# Reading a nanobody's interface with a Flavobacterium restriction endonuclease

The target is a restriction endonuclease from Flavobacterium, or possibly one domain of it: MFNSETEFEIHIRKVIEEKISTHNSEIVLLQNKDVADILVCKNSNPSRIFFIEAKFHKTSNGRIGFGNSQGGGFQPEILTKRPKYFDENMIWIFGKENDDKFYIGRNDEVSKYFCGGQIRIKFNNFQSKIYKHLTHYSEEELTEYLKKWFEQGNCV

The starting binder is a nanobody of 119 residues: EVQLVESGGGVVQPGGSLRLSCAASGSSIRNNLLAWYRQAPGKQRELVALIIPDDFTLSADSVKGRFTISRVNAKDTVYLQMNSLRPEDTALYYCYMLKVAGDTREQYWGQGTLVTVSS

Predicted starting complex, target first:
Amino acid sequence: MFNSETEFEIHIRKVIEEKISTHNSEIVLLQNKDVADILVCKNSNPSRIFFIEAKFHKTSNGRIGFGNSQGGGFQPEILTKRPKYFDENMIWIFGKENDDKFYIGRNDEVSKYFCGGQIRIKFNNFQSKIYKHLTHYSEEELTEYLKKWFEQGNCV
Amino acid sequence: EVQLVESGGGVVQPGGSLRLSCAASGSSIRNNLLAWYRQAPGKQRELVALIIPDDFTLSADSVKGRFTISRVNAKDTVYLQMNSLRPEDTALYYCYMLKVAGDTREQYWGQGTLVTVSS
């Protein structure tokens, strides 16, 4: 399905732009390279910023880094500066090689797997722990999740 | 007729400071997202910092702890305080405003102010 984290992220941006933002003028995908993979503004009163981290797991690796190859990207210490804001306005979307599903997690679900600047996906021959605990979605279900999330925040 | 005009750019030595200003006309900034972007020669435009109406702010990792975005609604002006400047901060800095009016959304960009950090 996807061959890289870049392809995975681009696809999620495309879903937001084509399926959501085109049909709701309040939802605007911001141009960014840093802070988080994907920033979405809901231009309501007051405006809200939604943060999406897109991570893609290749079968040869049991861990995923936080940054990208260019040096920018999400820094987990930001979560401690405004924890309530990020708990309400951030999600993580994981994909894995040879899988067409989208796995969504909140900060409190995902942070349990942080280790040494990486996210532990798999430890041994048992199934991946993070993927067993996260709800998975088809692309259509992802689209509906995001629509509700942009309206309600993390009360989906 | 909404216009964003940046000022405050210039040449500064490494370790120096500059304060950029962006004055909005034709619209209030009060309920809108404001941001600073920058574009270095040969690179893509990148977000530097943003601020939203409840004064929640974010900064790019590359400038964290050195740059601070702020605003004064009464002046319709947004600022970027840049401290501990480095040669890699050399770029054209753009003010950005996202405004939604009814069913429309409008993005406004200033023309940019040049910041050069060199010895």

The site combines target strands bearing Val28, Cys41, Ile49 and Phe51 with nearby loops and helical residues such as Ser21, Tyr85 and Phe86. Of the nanobody's binding loops, CDR1 starts against target Cys41 and Ile49, CDR2 covers the aromatic patch around Phe51, and CDR3 lies along Ser25, Val28 and Asn43. The framework also meets the target, mainly from Gln31 to Asp34. Residues are numbered sequentially along each chain, not by an antibody scheme.

Every structure and every verdict on binding here comes from computation, not from experiment. Each mutant is made from the working design, the best so far, and compared with it.

## The binding loops at the site

What happens when binder Asp103, in CDR3, changes to Ser? Predicted binding is essentially unchanged, and the starting design stays. Either residue hydrogen-bonds to target Ser25 through its own backbone, which probably explains why the negative charge is dispensable.

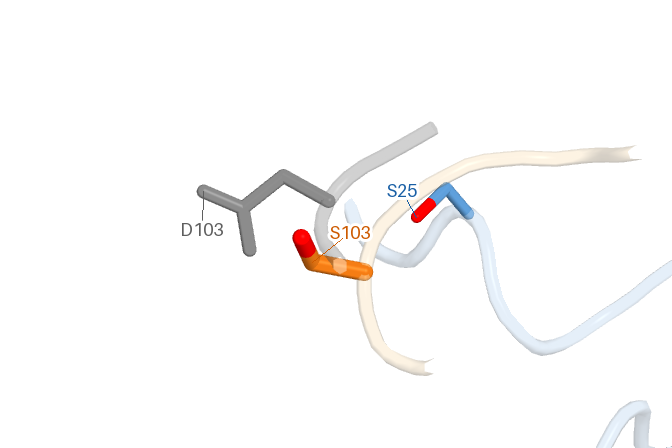
Binder Asp103 to Ser beside target Ser25, with the old side chain gray, the new one orange and the target blue. The close-ups each come from a single predicted structure, whose polar contacts are dashed; some don't hold up in repeat predictions, and the text doesn't count them.

How does CDR2 respond to Pro53 to Gly together with Phe56 to Leu? This mutant comes out behind in the prediction. Binder Pro53 only grazes target Pro46 and Ser47, while Phe56 rests against target Phe51, Arg82 and Phe86. The mutant cannot be placed reliably, so its contacts are unknown. A looser loop or the missing aromatic ring could be responsible.

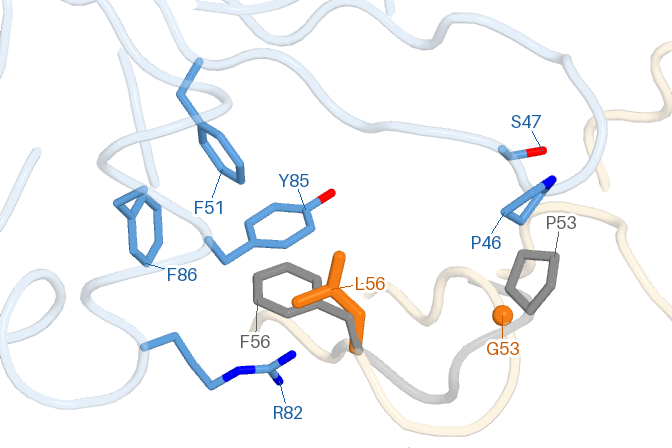
Binder Pro53 to Gly and Phe56 to Leu, laid onto the earlier design's pose, near target Pro46, Ser47, Phe51 and Phe86.

What about Asn32 to Arg, in the binder's CDR1? The modelled interface improves, and this becomes the working design. The asparagine has no lasting partner, whereas the arginine hydrogen-bonds to the backbone of target Ser44 and lies against Asn45. Its length and hydrogen-bond donors plausibly let it reach a loop that asparagine cannot. Its binder neighbours join in, Asn31 touching target Pro46 and the Leu33 backbone bonding to Ser47, and the backbone of framework Arg45 gains a bond to target Gln31.

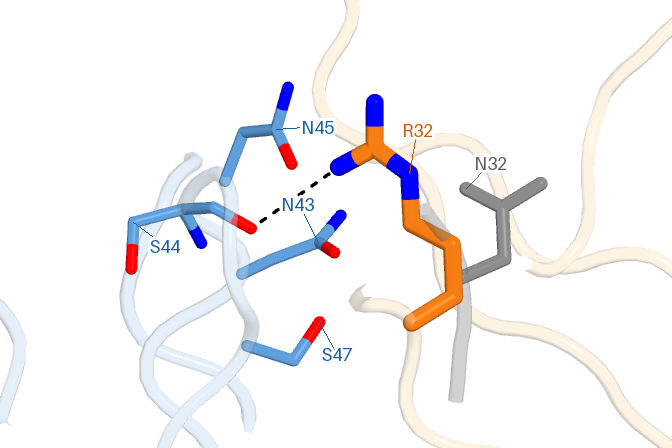
Binder Asn32 to Arg beside target Asn43, Ser44, Asn45 and Ser47.

Suppose CDR3 takes Leu98 to Val and Asp103 to Ser at once: what follows? The pair comes out ahead in the prediction, and both are carried forward. Binder Val98 keeps leucine's contacts with target Cys41 and Asn43 but gives up Val28, Ser103 retains the backbone bond to target Ser25, and binder Leu33 loses its bond to Ser47. These contacts do not explain the gain. Ser103 made little difference earlier, which hints that the compact, branched valine suits the loop, but valine is not tested alone.

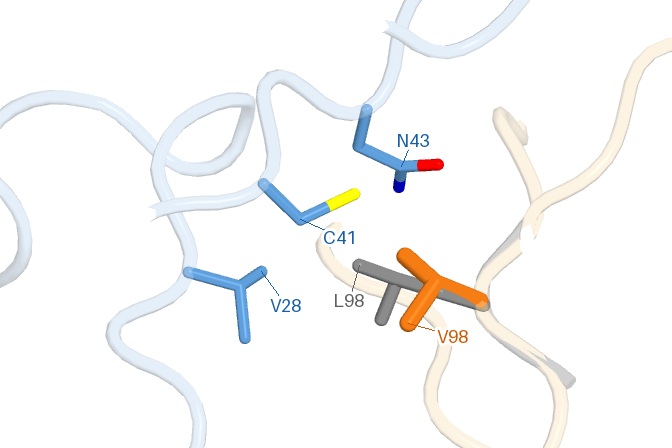
Binder Leu98 to Val with target Val28, Cys41 and Asn43.

Where does Tyr96 to Leu, at the base of CDR3, leave the binder? Predicted binding is reduced, so tyrosine stays. Its ring leans on target Leu30, while leucine finds no consistent partner. Although binder Leu33 regains its bond to target Ser47, position 96 appears to need reach as well as hydrophobicity.

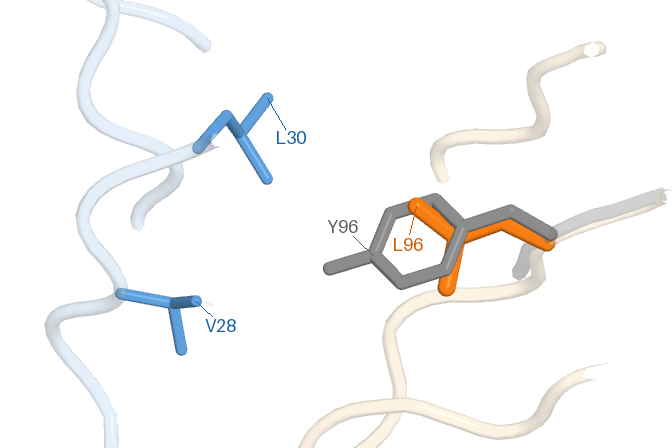
Binder Tyr96 to Leu near target Val28 and Leu30.

## Around target Pro46 and the aromatic patch

What does Pro53 to Arg do in CDR2? The modelled interface deteriorates. Proline now sits against target Pro46, whereas arginine reaches the target's terminal Val156. Binder Asp55 and Asp61 pick up contacts with target Arg82 and Gln75, respectively, but binder Ile52 leaves target Tyr85. The new contacts seem a poor exchange for the original seating of CDR2.

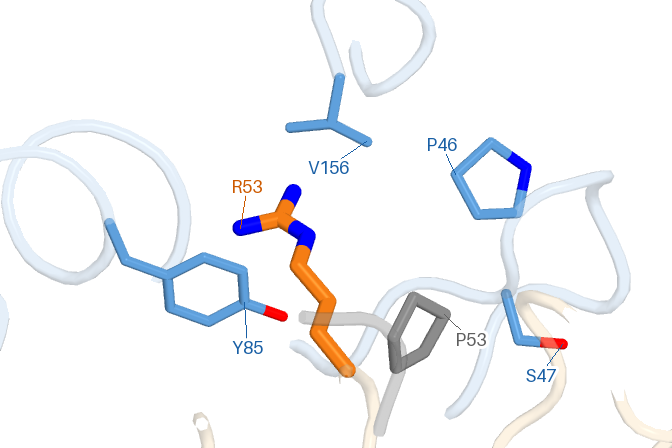
Binder Pro53 to Arg with target Pro46, Ser47, Tyr85 and Val156.

And Pro53 to Gly on its own? It comes out far behind in the prediction, and proline is retained. Where the working design holds proline against target Pro46, the mutant has no dependable placement. Proline restricts the backbone and glycine frees it, so a reasonable inference, consistent with the arginine mutant too, is that proline holds CDR2 in a useful shape.

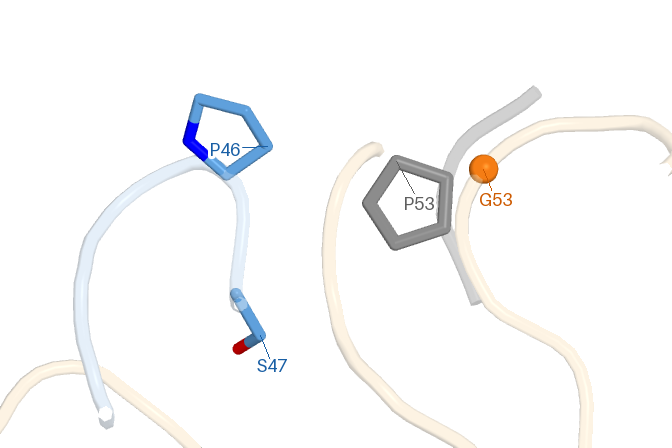
Binder Pro53 to Gly beside target Pro46 and Ser47.

How does Asn31 to Gly fare in CDR1? The prediction stays about level, and the substitution is not adopted. The asparagine's hydrogen bond to target Asn45 and its packing against Pro46 disappear, but the backbone-to-backbone bond with target Ser47 survives. That bond needs no side chain and may be what matters most here.

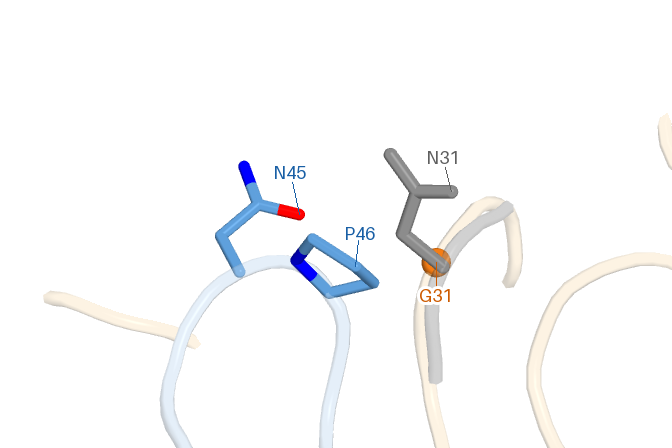
Binder Asn31 to Gly near target Asn45 and Pro46.

What comes of Phe56 to Pro, back in CDR2? Predicted binding is sharply reduced. In the working design, phenylalanine nestles against target Arg82, Tyr85 and Phe86, while the mutant's position is too uncertain to read. An aromatic ring suits both other rings and the flat face of arginine. Proline probably sacrifices that surface and may also distort the loop.

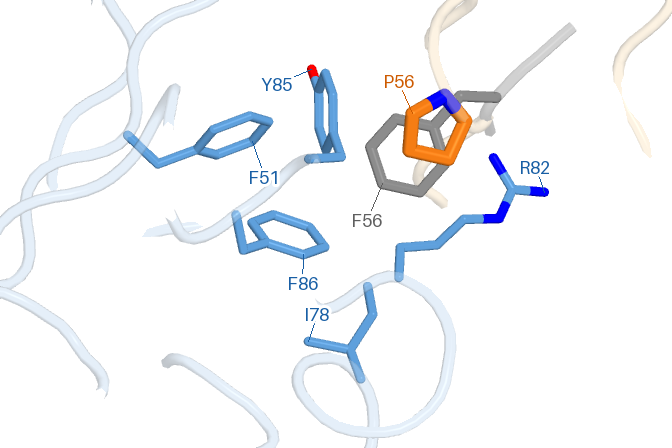
Binder Phe56 to Pro among target Phe51, Ile78, Arg82, Tyr85 and Phe86.

## Along target Ser25, Cys41 and Asn43

What is the effect of a charge in CDR3, with Val100 to Glu? The modelled interface holds roughly steady, so valine remains. Valine touches target Asn43, and glutamate extends this to Ser44 and Asn45, hydrogen-bonding to the latter's backbone. Binder Leu33 and Pro53 also gain contacts with target Ser47. The cost of drawing a carboxylate out of water may cancel these additions.

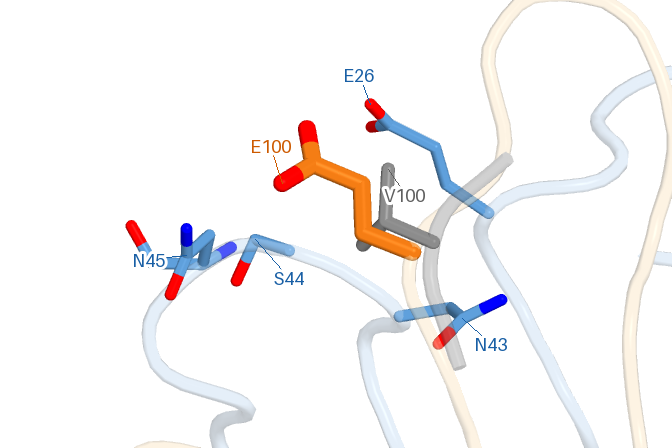
Binder Val100 to Glu with target Glu26, Asn43, Ser44 and Asn45.

And if the same loop takes Ser103 to Gly? Predicted binding hardly moves, and serine stays. Glycine makes the same backbone bond to target Ser25 as serine and aspartate, suggesting that the main chain does the work at this position.

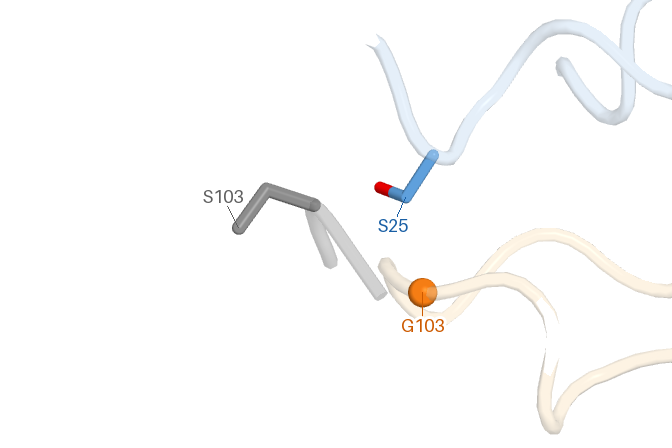
Binder Ser103 to Gly beside target Ser25, with the old binder laid onto the new pose.

How does CDR1 take Leu33 to Phe? The mutant comes out about even and is not kept. Like leucine, phenylalanine covers target Cys41 and Ile49, and it adds target Leu30 and a backbone bond to Ser47. Binder Arg32 and Pro53 gain contacts with target Asn45 and Ser47, but binder Leu50 loses target Ile49. The larger ring may redistribute packing more than improve it.

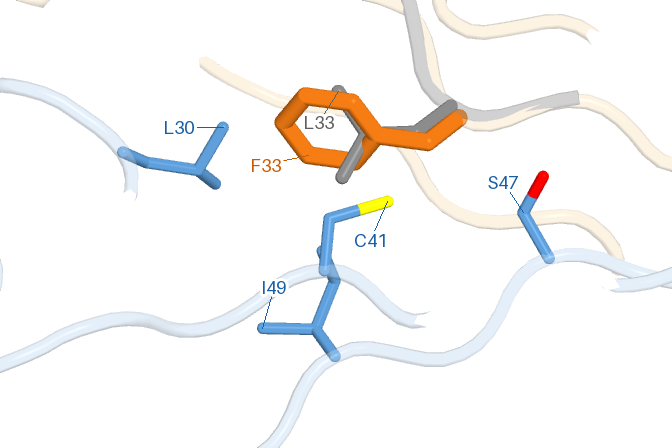
Binder Leu33 to Phe with target Leu30, Cys41, Ser47 and Ile49.

What results from pairing Arg30 to Ser in CDR1 with Arg105 to Lys in CDR3? Predicted binding is much the same, and the working design stands. Neither residue at binder position 30 holds on to the target. Lys105 keeps arginine's packing against target Ser25 and Val28 but lacks its hydrogen bonding to Ser21, while binder Arg32 gains a bond to target Asn45.

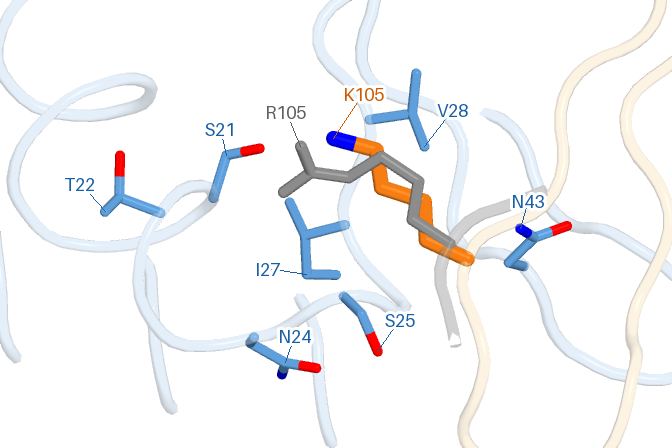
Binder Arg105 to Lys in the paired mutant, near target Ser21, Ser25, Ile27 and Val28.

What, then, of Arg105 to Lys alone? Predicted binding is improved, and lysine enters the working design. This time it preserves hydrogen bonding to the side chain and backbone of target Ser21, stays against Ser25, and trades Val28 packing for a bond to the Ile27 backbone. Its compact ammonium group may fit these acceptors better than arginine's broad tip. CDR1 also gains bonds to target Asn43 and Ser47. The previous mutant differs only by Ser30, which therefore seems to offset the benefit, though no direct contact shows why.

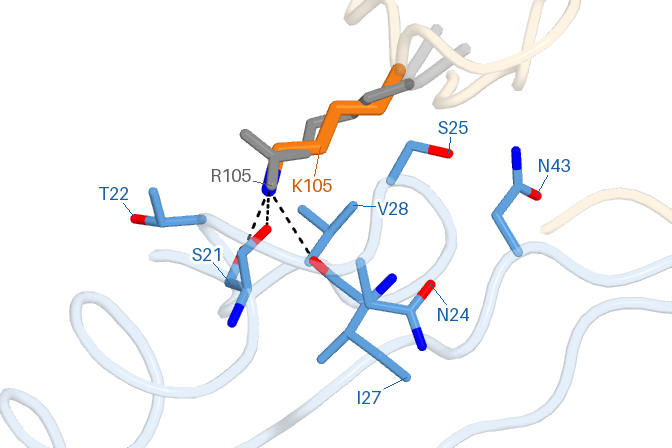
Binder Arg105 to Lys alone, near target Ser21, Ser25, Ile27 and Val28.

## The packing surfaces of CDR2 and CDR3

With Lys105 in place, how does Pro53 to Gly turn out? It comes out behind in the prediction. Proline's packing against target Pro46 and Ser47 vanishes, and binder Arg32, Arg45 and Ile52 lose contacts with target Asn43, Gln31 and Tyr85, respectively. A new salt bridge from binder Asp55 to target Arg82 and packing of binder Gln107 against Val28 do not compensate. Such scattered changes again suggest that proline sets the loop's shape.

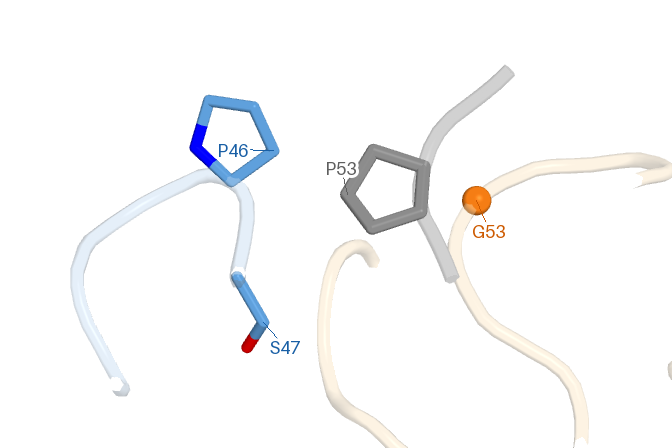
Binder Pro53 to Gly near target Pro46 and Ser47.

What happens with Gln107 to Ala, late in CDR3? The modelled interface deteriorates, and glutamine stays. It merely brushes target Val28, and alanine makes no persistent contact. Elsewhere, binder Val98 exchanges target Val28 for Cys41, Arg32 loses target Asn43, Phe56 loses target Phe51, and Asp61 gains a bond to the target's Gly72 backbone. The direct contact explains little, so the cause may be a shift in how the nanobody sits.

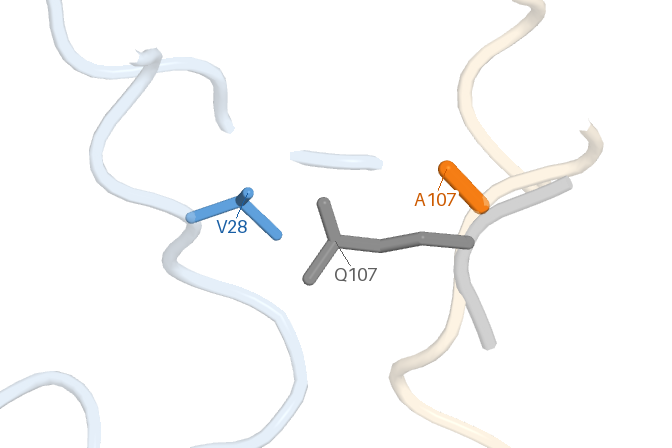
Binder Gln107 to Ala beside target Val28.

How do Phe56 to Leu in CDR2 and Val100 to Ile in CDR3 fare together? Predicted binding is reduced, and neither is kept. Leu56 still meets target Arg82, Tyr85 and Phe86 but misses Phe51, while Ile100 keeps target Asn43 but loses Ser25. Backbone bonds from binder Leu33 to target Ser47 and from binder Val98 to target Asn43 also go. Losing the ring is a plausible cause, but the substitutions cannot be separated here.

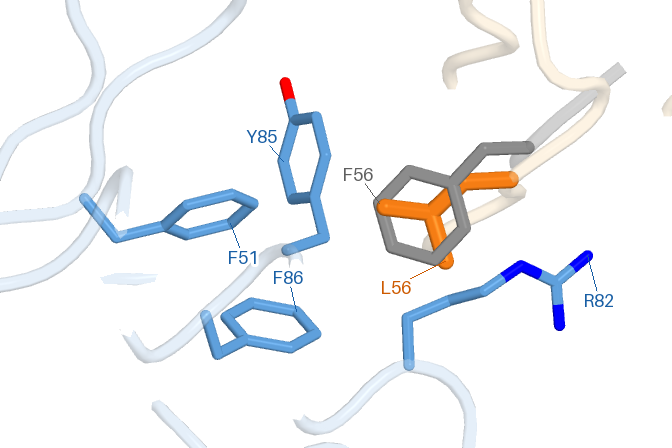
Binder Phe56 to Leu among target Phe51, Arg82, Tyr85 and Phe86.

## The whole interface

The best design overall carries Asn32 to Arg, Leu98 to Val, Asp103 to Ser and Arg105 to Lys. It comes out far ahead of the start in the prediction, with moderate confidence in its modelled interface.

Its sequence is: EVQLVESGGGVVQPGGSLRLSCAASGSSIRNRLLAWYRQAPGKQRELVALIIPDDFTLSADSVKGRFTISRVNAKDTVYLQMNSLRPEDTALYYCYMVKVAGSTKEQYWGQGTLVTVSS

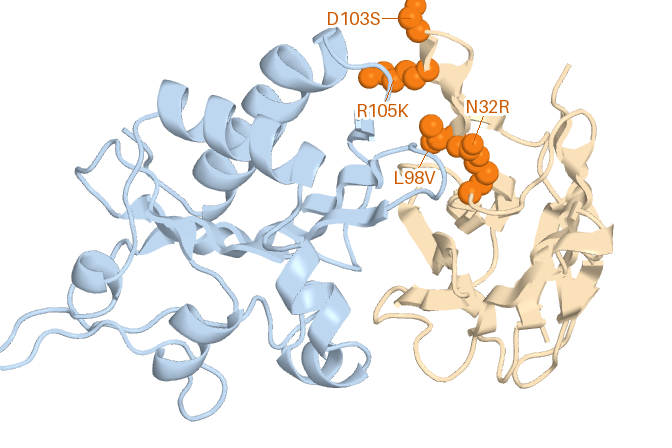
The final complex, with the target pale blue, the binder pale orange and side chains that differ from the start as orange spheres.

What does this target want from a binder? The predictions favor hydrophobic packing flanked by long side chains that donate hydrogen bonds. Binder Leu33, Leu50, Ile52, Phe56 and Leu58 cover the surface from target Cys41 and Ile49 to the aromatic patch, with rigid Pro53 apparently shaping CDR2. Binder Tyr96 supplies a ring for target Leu30, compact Val98 and Val100 sit against target Asn43, and framework Tyr37, Arg45 and Leu47 hold the loop around target Gln31. The favored donors are binder Arg32, reaching target Asn43 and Ser44, and binder Lys105, reaching target Ser21 and Ile27.

The predictions tolerate glycine at binder positions 31 and 103, where backbone bonds persist, but gain nothing clear from Phe33 or Glu100. They disfavor replacing Pro53, shortening Tyr96 or Gln107, and putting proline at position 56. Less directly, they also argue against leucine at 56 and serine at 30.